# Mutating a nanobody against a DUF3562 domain

The binder covers a mostly helical surface on a DUF3562 domain-containing protein from Actinomycetes. Two helical stretches and their adjoining loops present a mix of nonpolar, polar and charged side chains. Every structure and binding outcome here is a prediction, with no experimental measurement behind it.

Target sequence: MTNDEELHHIEQVIDRFDTRYPDVPRESIEQVVHSAHRHFANGKVRDFVPLLVERAAREKIRGLVPS

Starting nanobody (VHH): QVQLQESGGGLVQPGGSLRLSCAASGSVSSIYAIGWYRQVPGKERELVATIFSNGGTLFADSARGRFTISRGNAKNTVYLQMNNLKPEDTAVYYCWSFPGRRSRDETWGQGTQVTVSS

Predicted structure:
Amino acid sequence: MTNDEELHHIEQVIDRFDTRYPDVPRESIEQVVHSAHRHFANGKVRDFVPLLVERAAREKIRGLVPS
Amino acid sequence: QVQLQESGGGLVQPGGSLRLSCAASGSVSSIYAIGWYRQVPGKERELVATIFSNGGTLFADSARGRFTISRGNAKNTVYLQMNNLKPEDTAVYYCWSFPGRRSRDETWGQGTQVTVSS
């Protein structure tokens, strides 16, 4: 997976969360996803990075909305 | 409609602290999130801190560990406590509310200047 492909997948993660969580501001979703992405910046196996980012971001975002 | 009034800005030395206040009035029960943006002239605005209706919080990486956000006892006032301030924190800080779906009813305060200078 190239660096450009990784960034594209991260944008898709943001778009899916924006649709799924309309009560969370998009800028908050971007903030959570980009923070998770930076957390994995030094990872050696890049093919899993979008999945790991999505999982970490989902846990954070779920904590921000009423159940 | 919601109205937001900021206060607490000012001039502070590096390493110092300020507490910003945002008083919300009007239809406050419909607010899903209240947050603080900051804007430096010539740069894009930054969402610094957000508190959600369930008490959850978010911070920009630039603010994490240094800023906290809380609600007052009546829950109509939101506070941004800013510690260990740095020159790069200099900006106009805006309180902002998000009513959730159909977010066209977003409300902004007028802004309060924070200046961090030795």
């Amino acid at each position: 997976m190239t660096n450009d492909e990784e960034l594209h997948h991260i944008e898709q993660v943001i778009d899916r969360f924006d649709t799924r969580y309309p009560d969370v501001p998009r800028e908050s979703i971007e903030q959570v996803v980009h923070s998770a992405h930076r957390h994995f910046a030094n990872g050696k196996v890049r093919d899993f990075v979008p999945l790991l980012v999505e999982r970490a971001a989902r846990e954070k975002i779920r904590g921000l909305v009423p159940s | 409609q919601v109205q937001l009034q900021e206060s607490g800005g000012g001039l502070v030395q590096p390493g110092g602290s300020l507490r910003l206040s945002c008083a919300a009035s009007g239809s406050v029960s419909s607010i899903y999130a209240i947050g603080w943006y900051r804007q430096v002239p010539g740069k894009e605005r930054e969402l610094v801190a957000t508190i959600f209706s369930n008490g959850g919080t978010l911070f920009a990486d630039s603010a994490r560990g240094r800023f906290t956000i809380s609600r007052g006892n009546a829950k109509n006032t939101v506070y941004l406590q800013m510690n260990n301030l740095k020159p790069e924190d200099t900006a106009v800080y805006y309180c902002w509310s998000f009513p959730g779906r159909r977010s066209r009813d977003e409300t902004w305060g007028q802004g309060t200047q924070v200046t961090v200078s030795s």

Numbering runs sequentially along each chain, not by an antibody scheme. The binder's CDR loops meet target residues 22–25, 28, 32, 60 and 63–65, while its framework meets target Glu27, Gln31, Ser35 and Arg38. Each design mutates the current lead, which is initially the starting nanobody.

## Design 1: F59S/F98Y

Binder Phe59 in CDR2 only grazes target Gln31, while Phe98 in CDR3 packs on target Asp23, Val24 and Pro25. Carrying F59S/F98Y, the predicted complex appears about as stable as the current lead, which stays in place.

Tyr98 keeps the packing and adds a hydrogen bond to the backbone of target Pro22, and Ser59 remains peripheral. The new bond may only repay the cost of taking a hydroxyl out of water, or the two mutations may offset each other.

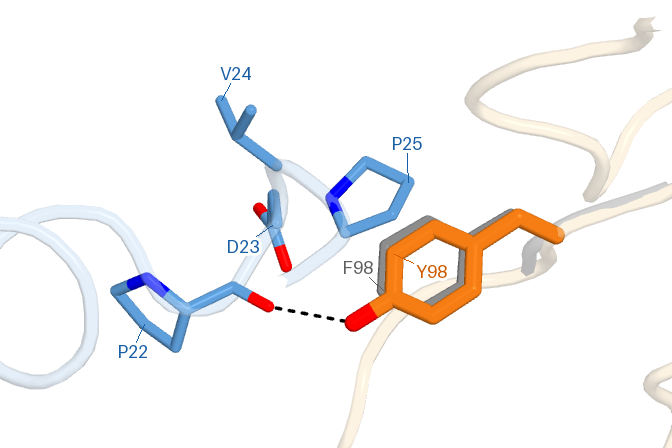
F98Y beside target Pro22, Asp23, Val24 and Pro25, with the old side chain gray, the new one orange and target residues blue. Here and below, any dashes link polar atoms that lie close in one sampled model; the text goes by what most predictions agree on, which may be fewer bonds.

## Design 2: G56D

Binder Gly56 in CDR2 sits at the edge of target Gly63 and Leu64. The predicted outcome for G56D is a large loss of affinity.

No reliable pose emerges. Glycine permits close approach and unusual backbone angles, so a side chain here may crowd the target or distort CDR2.

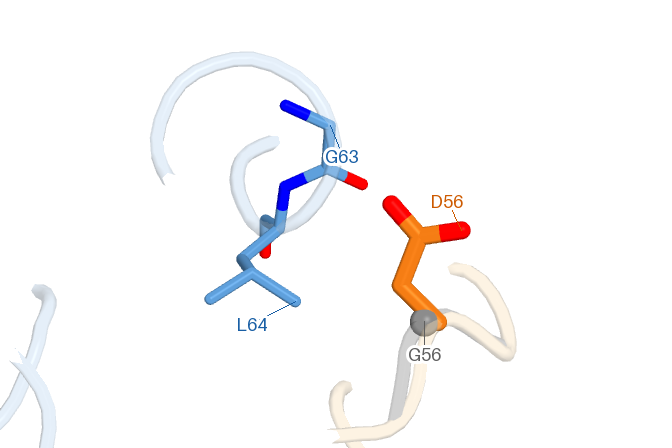
G56D overlaid on the earlier pose, near target Gly63 and Leu64.

## Design 3: F52M

Binder Phe52 in CDR2 packs on target Val24, Pro25 and Leu64, bridging two segments far apart in sequence. By the calculation, F52M is probably a much worse binder.

The variant cannot be placed with confidence. Methionine is nonpolar too, but its flexible chain may be a poor substitute for a broad, rigid ring.

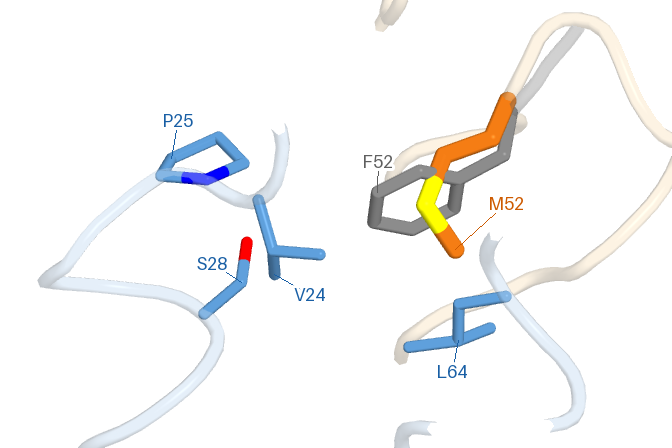
F52M overlaid on the earlier pose, with target Val24, Pro25, Ser28 and Leu64.

## Design 4: F52R

Arginine now replaces the binder ring that lies against target Val24, Pro25 and Leu64. Per the model, binding after F52R moves sharply downward from the current lead.

The pose is uncertain. Burying a charge among these nonpolar side chains is likely costly, on top of losing the ring.

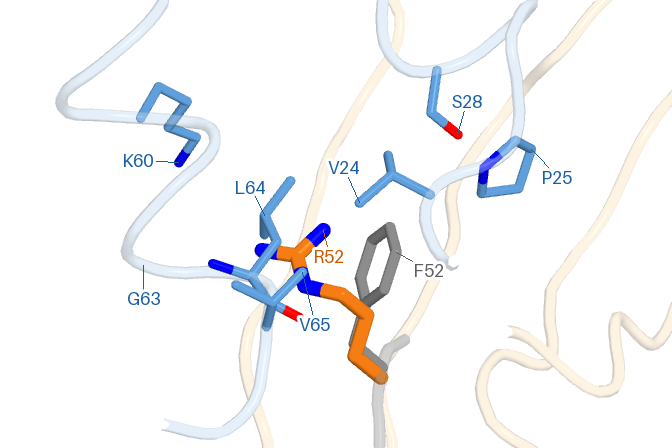
F52R overlaid on the earlier pose, with target residues including Val24, Pro25, Lys60 and Leu64.

## Design 5: Y32I/F98H

Binder Tyr32 in CDR1 packs on target Asp23, and Phe98 covers target Asp23, Val24 and Pro25. Y32I/F98H versus the current lead in predicted binding: advantage to the variant, which becomes the lead.

Ile32 still touches target Asp23, while His98 packs only on target Pro25. A smaller, more polar ring may suit the neighborhood of an acidic residue, but the reduced contacts do not explain the gain, and neither mutation can be credited alone.

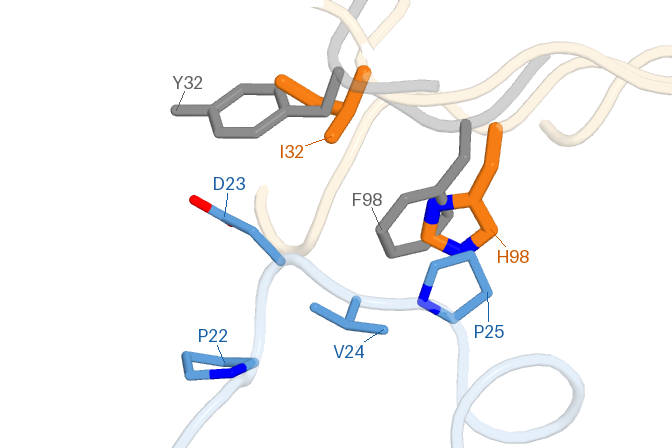
Y32I and F98H beside target Pro22, Asp23, Val24 and Pro25.

## Design 6: F52V

F52V puts a short, branched side chain where binder Phe52 spans target Val24, Pro25 and Leu64. It is predicted to hurt binding badly.

No dependable complex results. Valine probably lacks the reach to join the two target segments.

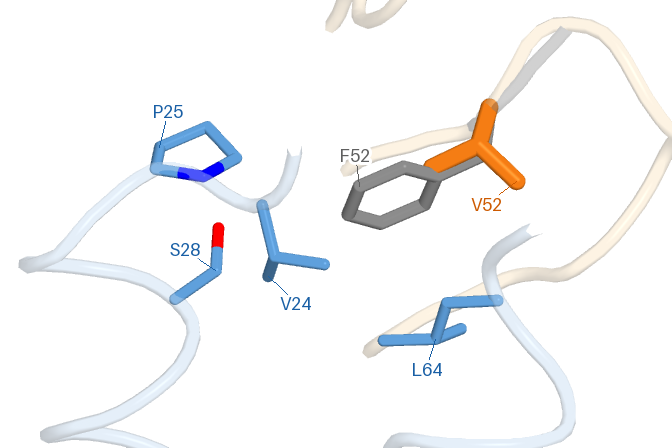
F52V overlaid on the earlier pose, with target Val24, Pro25, Ser28 and Leu64.

## Design 7: F52Y

This mutation adds a hydroxyl to the binder ring touching target Val24, Pro25 and Leu64. With F52Y, the modelled complex appears far less stable than the current lead.

Even this small addition leaves the pose in doubt. The hydroxyl may lack room or a hydrogen-bond partner, which suggests that an aromatic ring is not sufficient in itself.

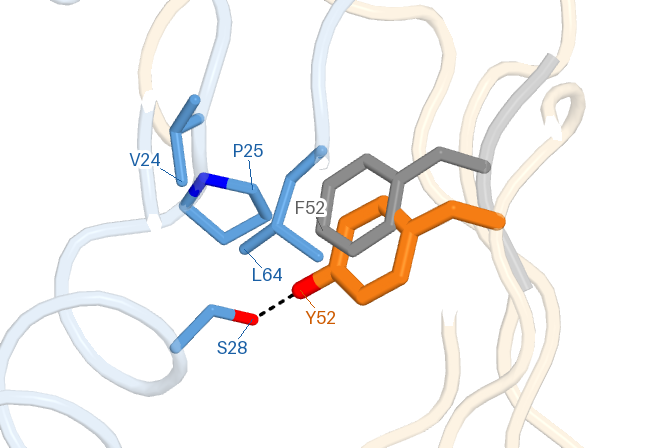
F52Y with target Val24, Pro25, Ser28 and Leu64.

## Design 8: F52L/R101A

Binder Phe52 contacts target Val24, Pro25 and Leu64, and Arg101 in CDR3 rests on target Pro22. The predicted outcome for F52L/R101A is a steep loss of affinity.

There is no trustworthy pose. Leucine may fill the ring's space poorly, in line with the other replacements there, although trimming Arg101 could also contribute.

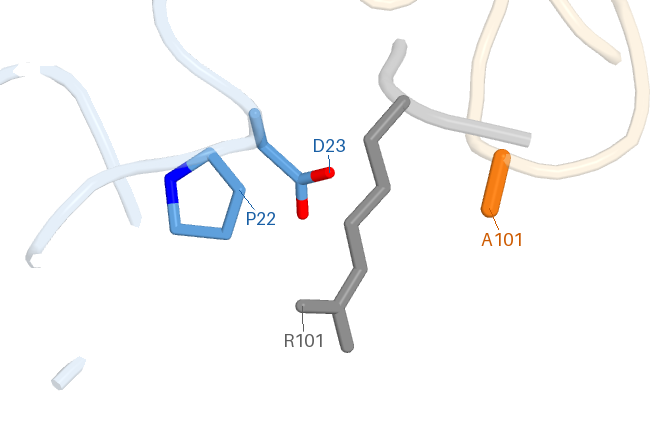
R101A overlaid on the earlier pose, near target Pro22 and Asp23.

## Design 9: G56Y/F59S

Binder Gly56 skims target Gly63 and Leu64, and Phe59 skims target Gln31. The model marks G56Y/F59S as probably a far worse binder.

The binder finds no convincing placement. Ser59 appeared in the neutral Design 1, so suspicion falls on Tyr56, which like aspartate may not fit where glycine does. This pair does not isolate it, however.

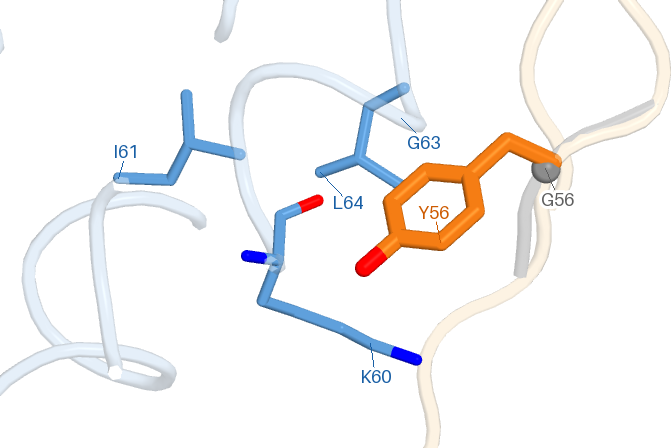
G56Y overlaid on the earlier pose, with target Lys60, Ile61, Gly63 and Leu64.

## Design 10: N54S/F59L

In the current lead, binder Asn54 in CDR2 hydrogen-bonds to the backbone of target Gly63, and Phe59 hardly reaches target Gln31. Per the model, binding after N54S/F59L moves upward, and both mutations carry forward.

Ser54 bonds to the backbone of target Leu64 instead and packs on target Val65. Leu59 stays marginal, and binder Arg101 loses its packing on target Pro22. The shorter serine may let CDR2 settle against the end of the target helix, though a contribution from Leu59 cannot be excluded.

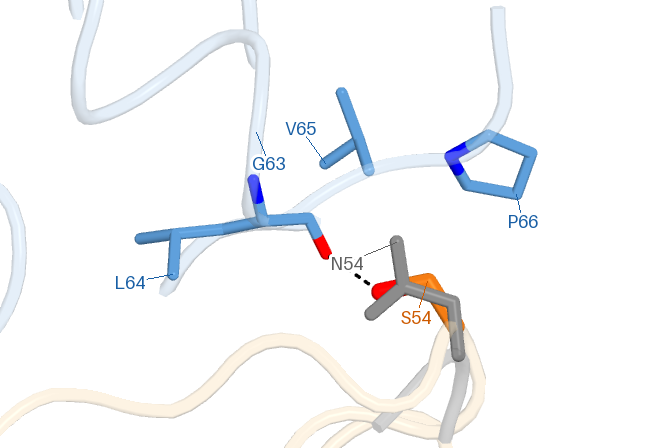
N54S beside target Gly63, Leu64, Val65 and Pro66.

## Design 11: F52G

F52G removes the binder side chain lying on target Val24, Pro25 and Leu64. Against the current lead in predicted binding, the advantage goes to the lead by a wide margin.

No pose is well supported. Glycine probably leaves a gap in the nonpolar contact and may loosen CDR2.

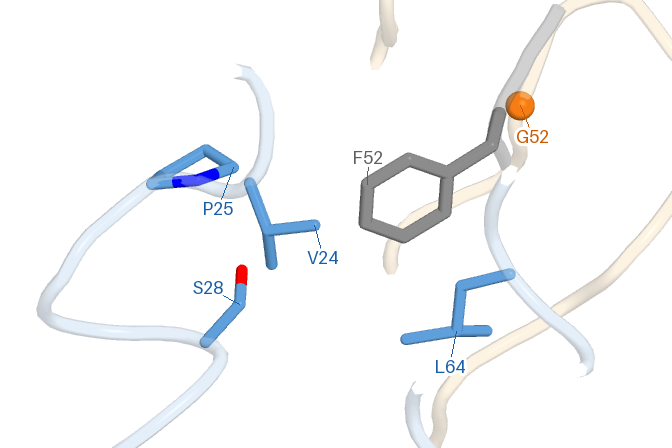
F52G overlaid on the earlier pose, with target Val24, Pro25, Ser28 and Leu64.

## Design 12: I32Y

Binder Ile32 now only brushes target Asp23, and I32Y restores the starting residue. It is predicted to help binding, and the variant becomes the lead.

Tyr32 packs on target Asp23, Val24 and Pro66. Elsewhere, binder Phe52 loses target Pro25 and binder Leu58 loses target Lys60. The longer ring likely pays off by spanning two target loops. This hints that His98 drove the gain in Design 5, but positions 54 and 59 have changed since then.

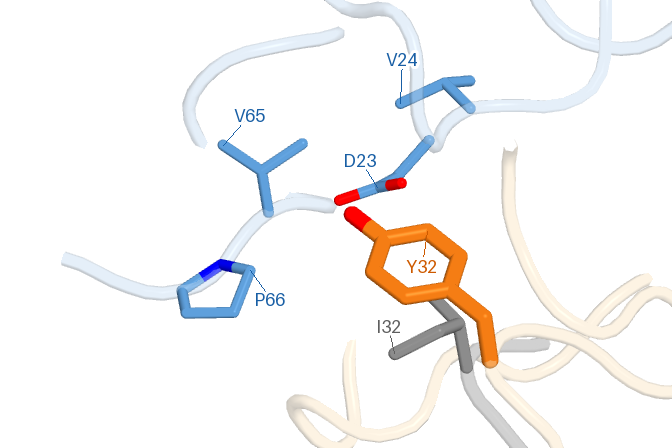
I32Y with target Asp23, Val24, Val65 and Pro66.

## Design 13: S54L/T57F

Binder Ser54 bonds to the backbone of target Leu64 and packs on target Val65 and Pro66. Thr57, also in CDR2, lightly touches target Lys60 and Leu64. Carrying S54L/T57F, the predicted complex appears much less stable than the current lead.

The pose is unresolved. Leucine cannot supply serine's side-chain hydrogen bond, and either larger residue could crowd the loop.

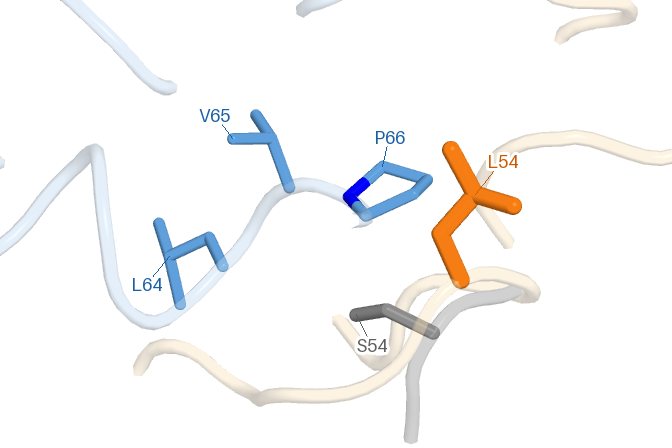
S54L overlaid on the earlier pose, with target Leu64, Val65 and Pro66.

## Design 14: L58V/H98S

Binder Leu58 in CDR2 packs on target Ser28, Gln31, Val32 and Leu64, and His98 on target Pro25. The predicted outcome for L58V/H98S is a loss of affinity.

Val58 keeps the same partners, but Ser98 makes no lasting contact. Binder Phe52 regains target Pro25, and Ser54 gains a bond to the backbone of target Gly63. However, binder Tyr32, Arg45 and Leu47 respectively lose packing on target Val24, a salt bridge to target Glu27 and a backbone hydrogen bond with target Gln31. The two smaller side chains may shift the binder enough to weaken its framework contacts.

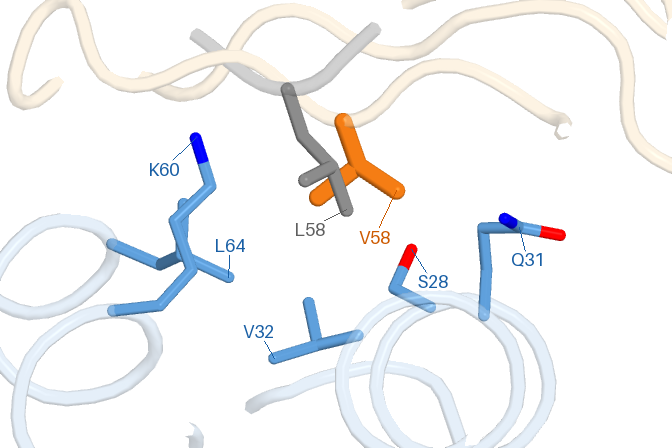
L58V with target Ser28, Gln31, Val32, Lys60 and Leu64.

## Design 15: S54W/R101E

Binder Ser54 lies along target Leu64, Val65 and Pro66, and Arg101 now makes a backbone hydrogen bond with target Asp23. On the computed evidence, S54W/R101E is probably a much worse binder.

The binder adopts a different pose, with Trp54 on target Ala56 and Glu59, and Glu101 just grazing target Asn42. Tryptophan may be too bulky for the serine site, and glutamate may be repelled by target Asp23. Either could displace the binder.

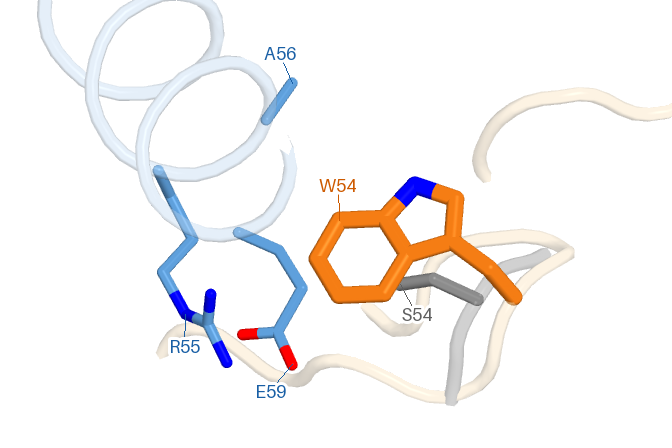
S54W near target Arg55, Ala56 and Glu59, with the earlier binder overlaid on the variant's pose.

## Design 16: L58R/R102K

Binder Leu58 sits among target Ser28, Gln31, Val32 and Leu64, while Arg102 in CDR3 scarcely meets target Asp23. Per the model, binding after L58R/R102K moves far downward.

The pose changes. Arg58 packs on target Gly63 and bonds to the backbone of target Val65, while Lys102 lies on target Glu27 and Glu30. A long, charged side chain probably suits leucine's largely nonpolar site poorly, though the two mutations are not separated.

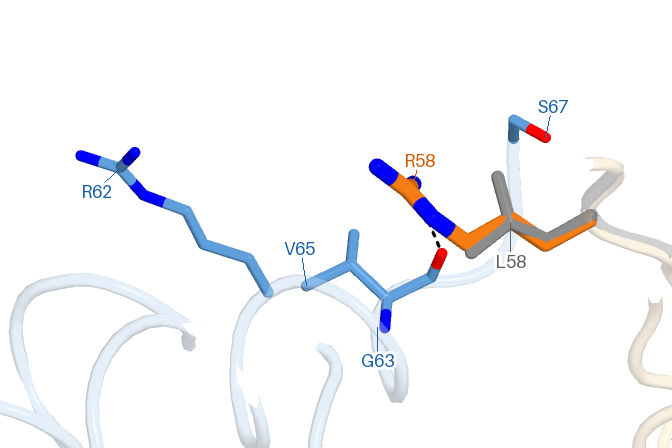
L58R near target Arg62, Gly63, Val65 and Ser67, with the earlier binder overlaid on the variant's pose.

## Design 17: L58W/H98F

Binder Leu58 packs on target Ser28, Gln31, Val32 and Leu64, and His98 on target Pro25. L58W/H98F versus the current lead in predicted binding: a large advantage to the lead.

No credible pose is found. Phe98 was compatible with the starting complex, so an oversized Trp58 is the likelier cause, although it is not tested alone.

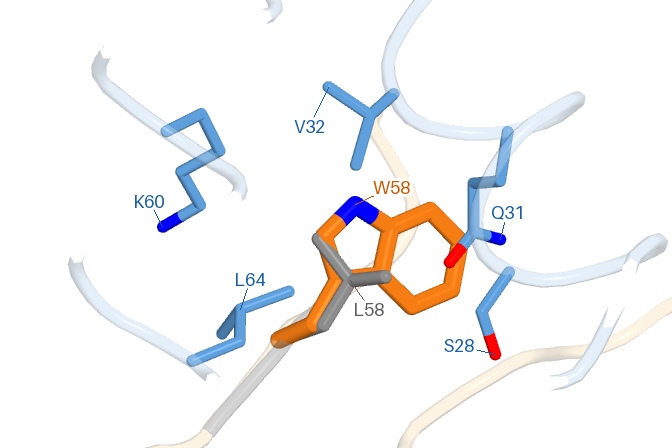
L58W overlaid on the earlier pose, with target Ser28, Gln31, Val32, Lys60 and Leu64.

## Design 18: L58M

L58M swaps a branched binder side chain for an unbranched one against target Ser28, Gln31, Val32 and Leu64. It is predicted to hurt binding severely.

Met58 touches the same residues. Binder Arg102 gains a bond to the backbone of target Asp18 and packing on target Pro22, but binder Arg45 loses its salt bridge to target Glu27. Leucine's shape may help seat the framework, though these contacts do not fully explain so large a drop.

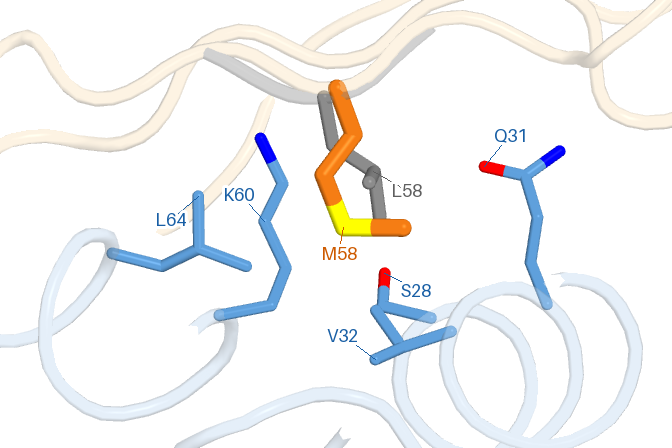
L58M with target Ser28, Gln31, Val32, Lys60 and Leu64.

## Design 19: L58F/L59F

Binder Leu58 contacts target Ser28, Gln31, Val32 and Leu64, with Leu59 at the fringe of target Gln31. With L58F/L59F, the modelled complex appears far less stable than the current lead.

The placement is unreliable. Phe59 was present in earlier leads, which points tentatively to the ring at position 58 being too large or too flat for the site.

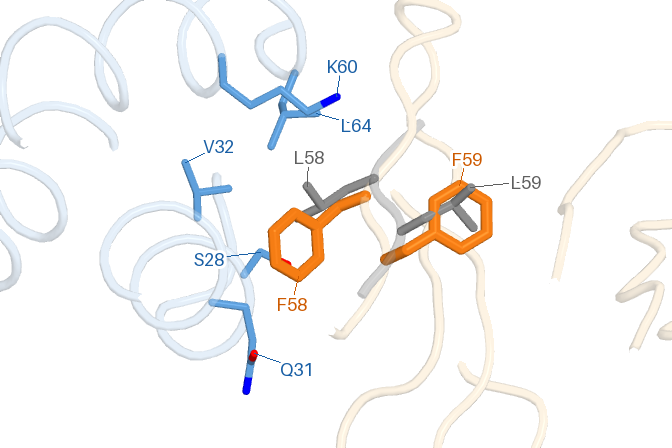
L58F and L59F with target Ser28, Gln31, Val32, Lys60 and Leu64.

## What the target wants from a binder

The best overall is Design 12, which differs from the start by N54S/F59L/F98H. It is predicted to bind far better than the start, with a confidently modelled interface.

Final sequence: QVQLQESGGGLVQPGGSLRLSCAASGSVSSIYAIGWYRQVPGKERELVATIFSSGGTLLADSARGRFTISRGNAKNTVYLQMNNLKPEDTAVYYCWSHPGRRSRDETWGQGTQVTVSS

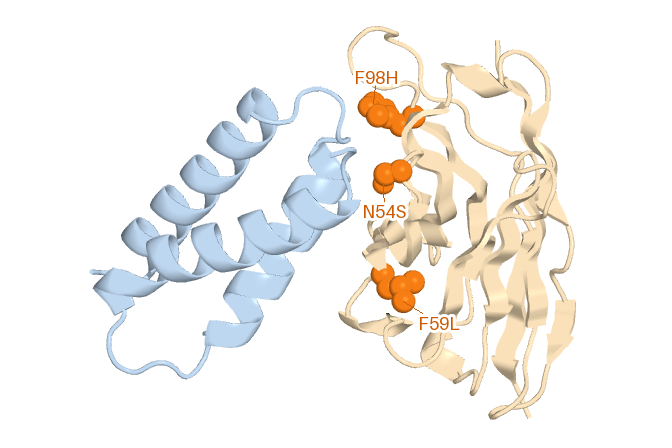
The whole final complex, with the target pale blue, the binder pale orange and side chains that differ from the start as orange spheres.

The predictions favor two closely fitted nonpolar residues in CDR2: Phe52 against target Val24 and Leu64, and Leu58 against target Ser28, Gln31, Val32 and Leu64. Every variant replacing either fares worse, even with methionine. Nearby, they favor glycine at binder position 56 and a small hydrogen-bonding residue at 54, where serine meets the backbone of target Leu64. Binder position 59 is peripheral and seems more tolerant.

At the target loops, the favored arrangement has binder Tyr32 spanning target Asp23, Val24 and Pro66, with binder Ala33, Trp96 and His98 around target Pro25. Binder Arg101 adds a backbone hydrogen bond with target Asp23.

The framework supplies polar contacts, though none is mutated directly. Binder Tyr37 and Arg45 engage target Glu27, binder Leu47 makes a backbone hydrogen bond with target Gln31, and binder Asp61 pairs with target Ser35 and Arg38.

The predictions argue against charge or altered shape at binder positions 52 and 58, bulk at 54 and 56, and mutations that gain peripheral contacts while giving up the salt bridge to target Glu27.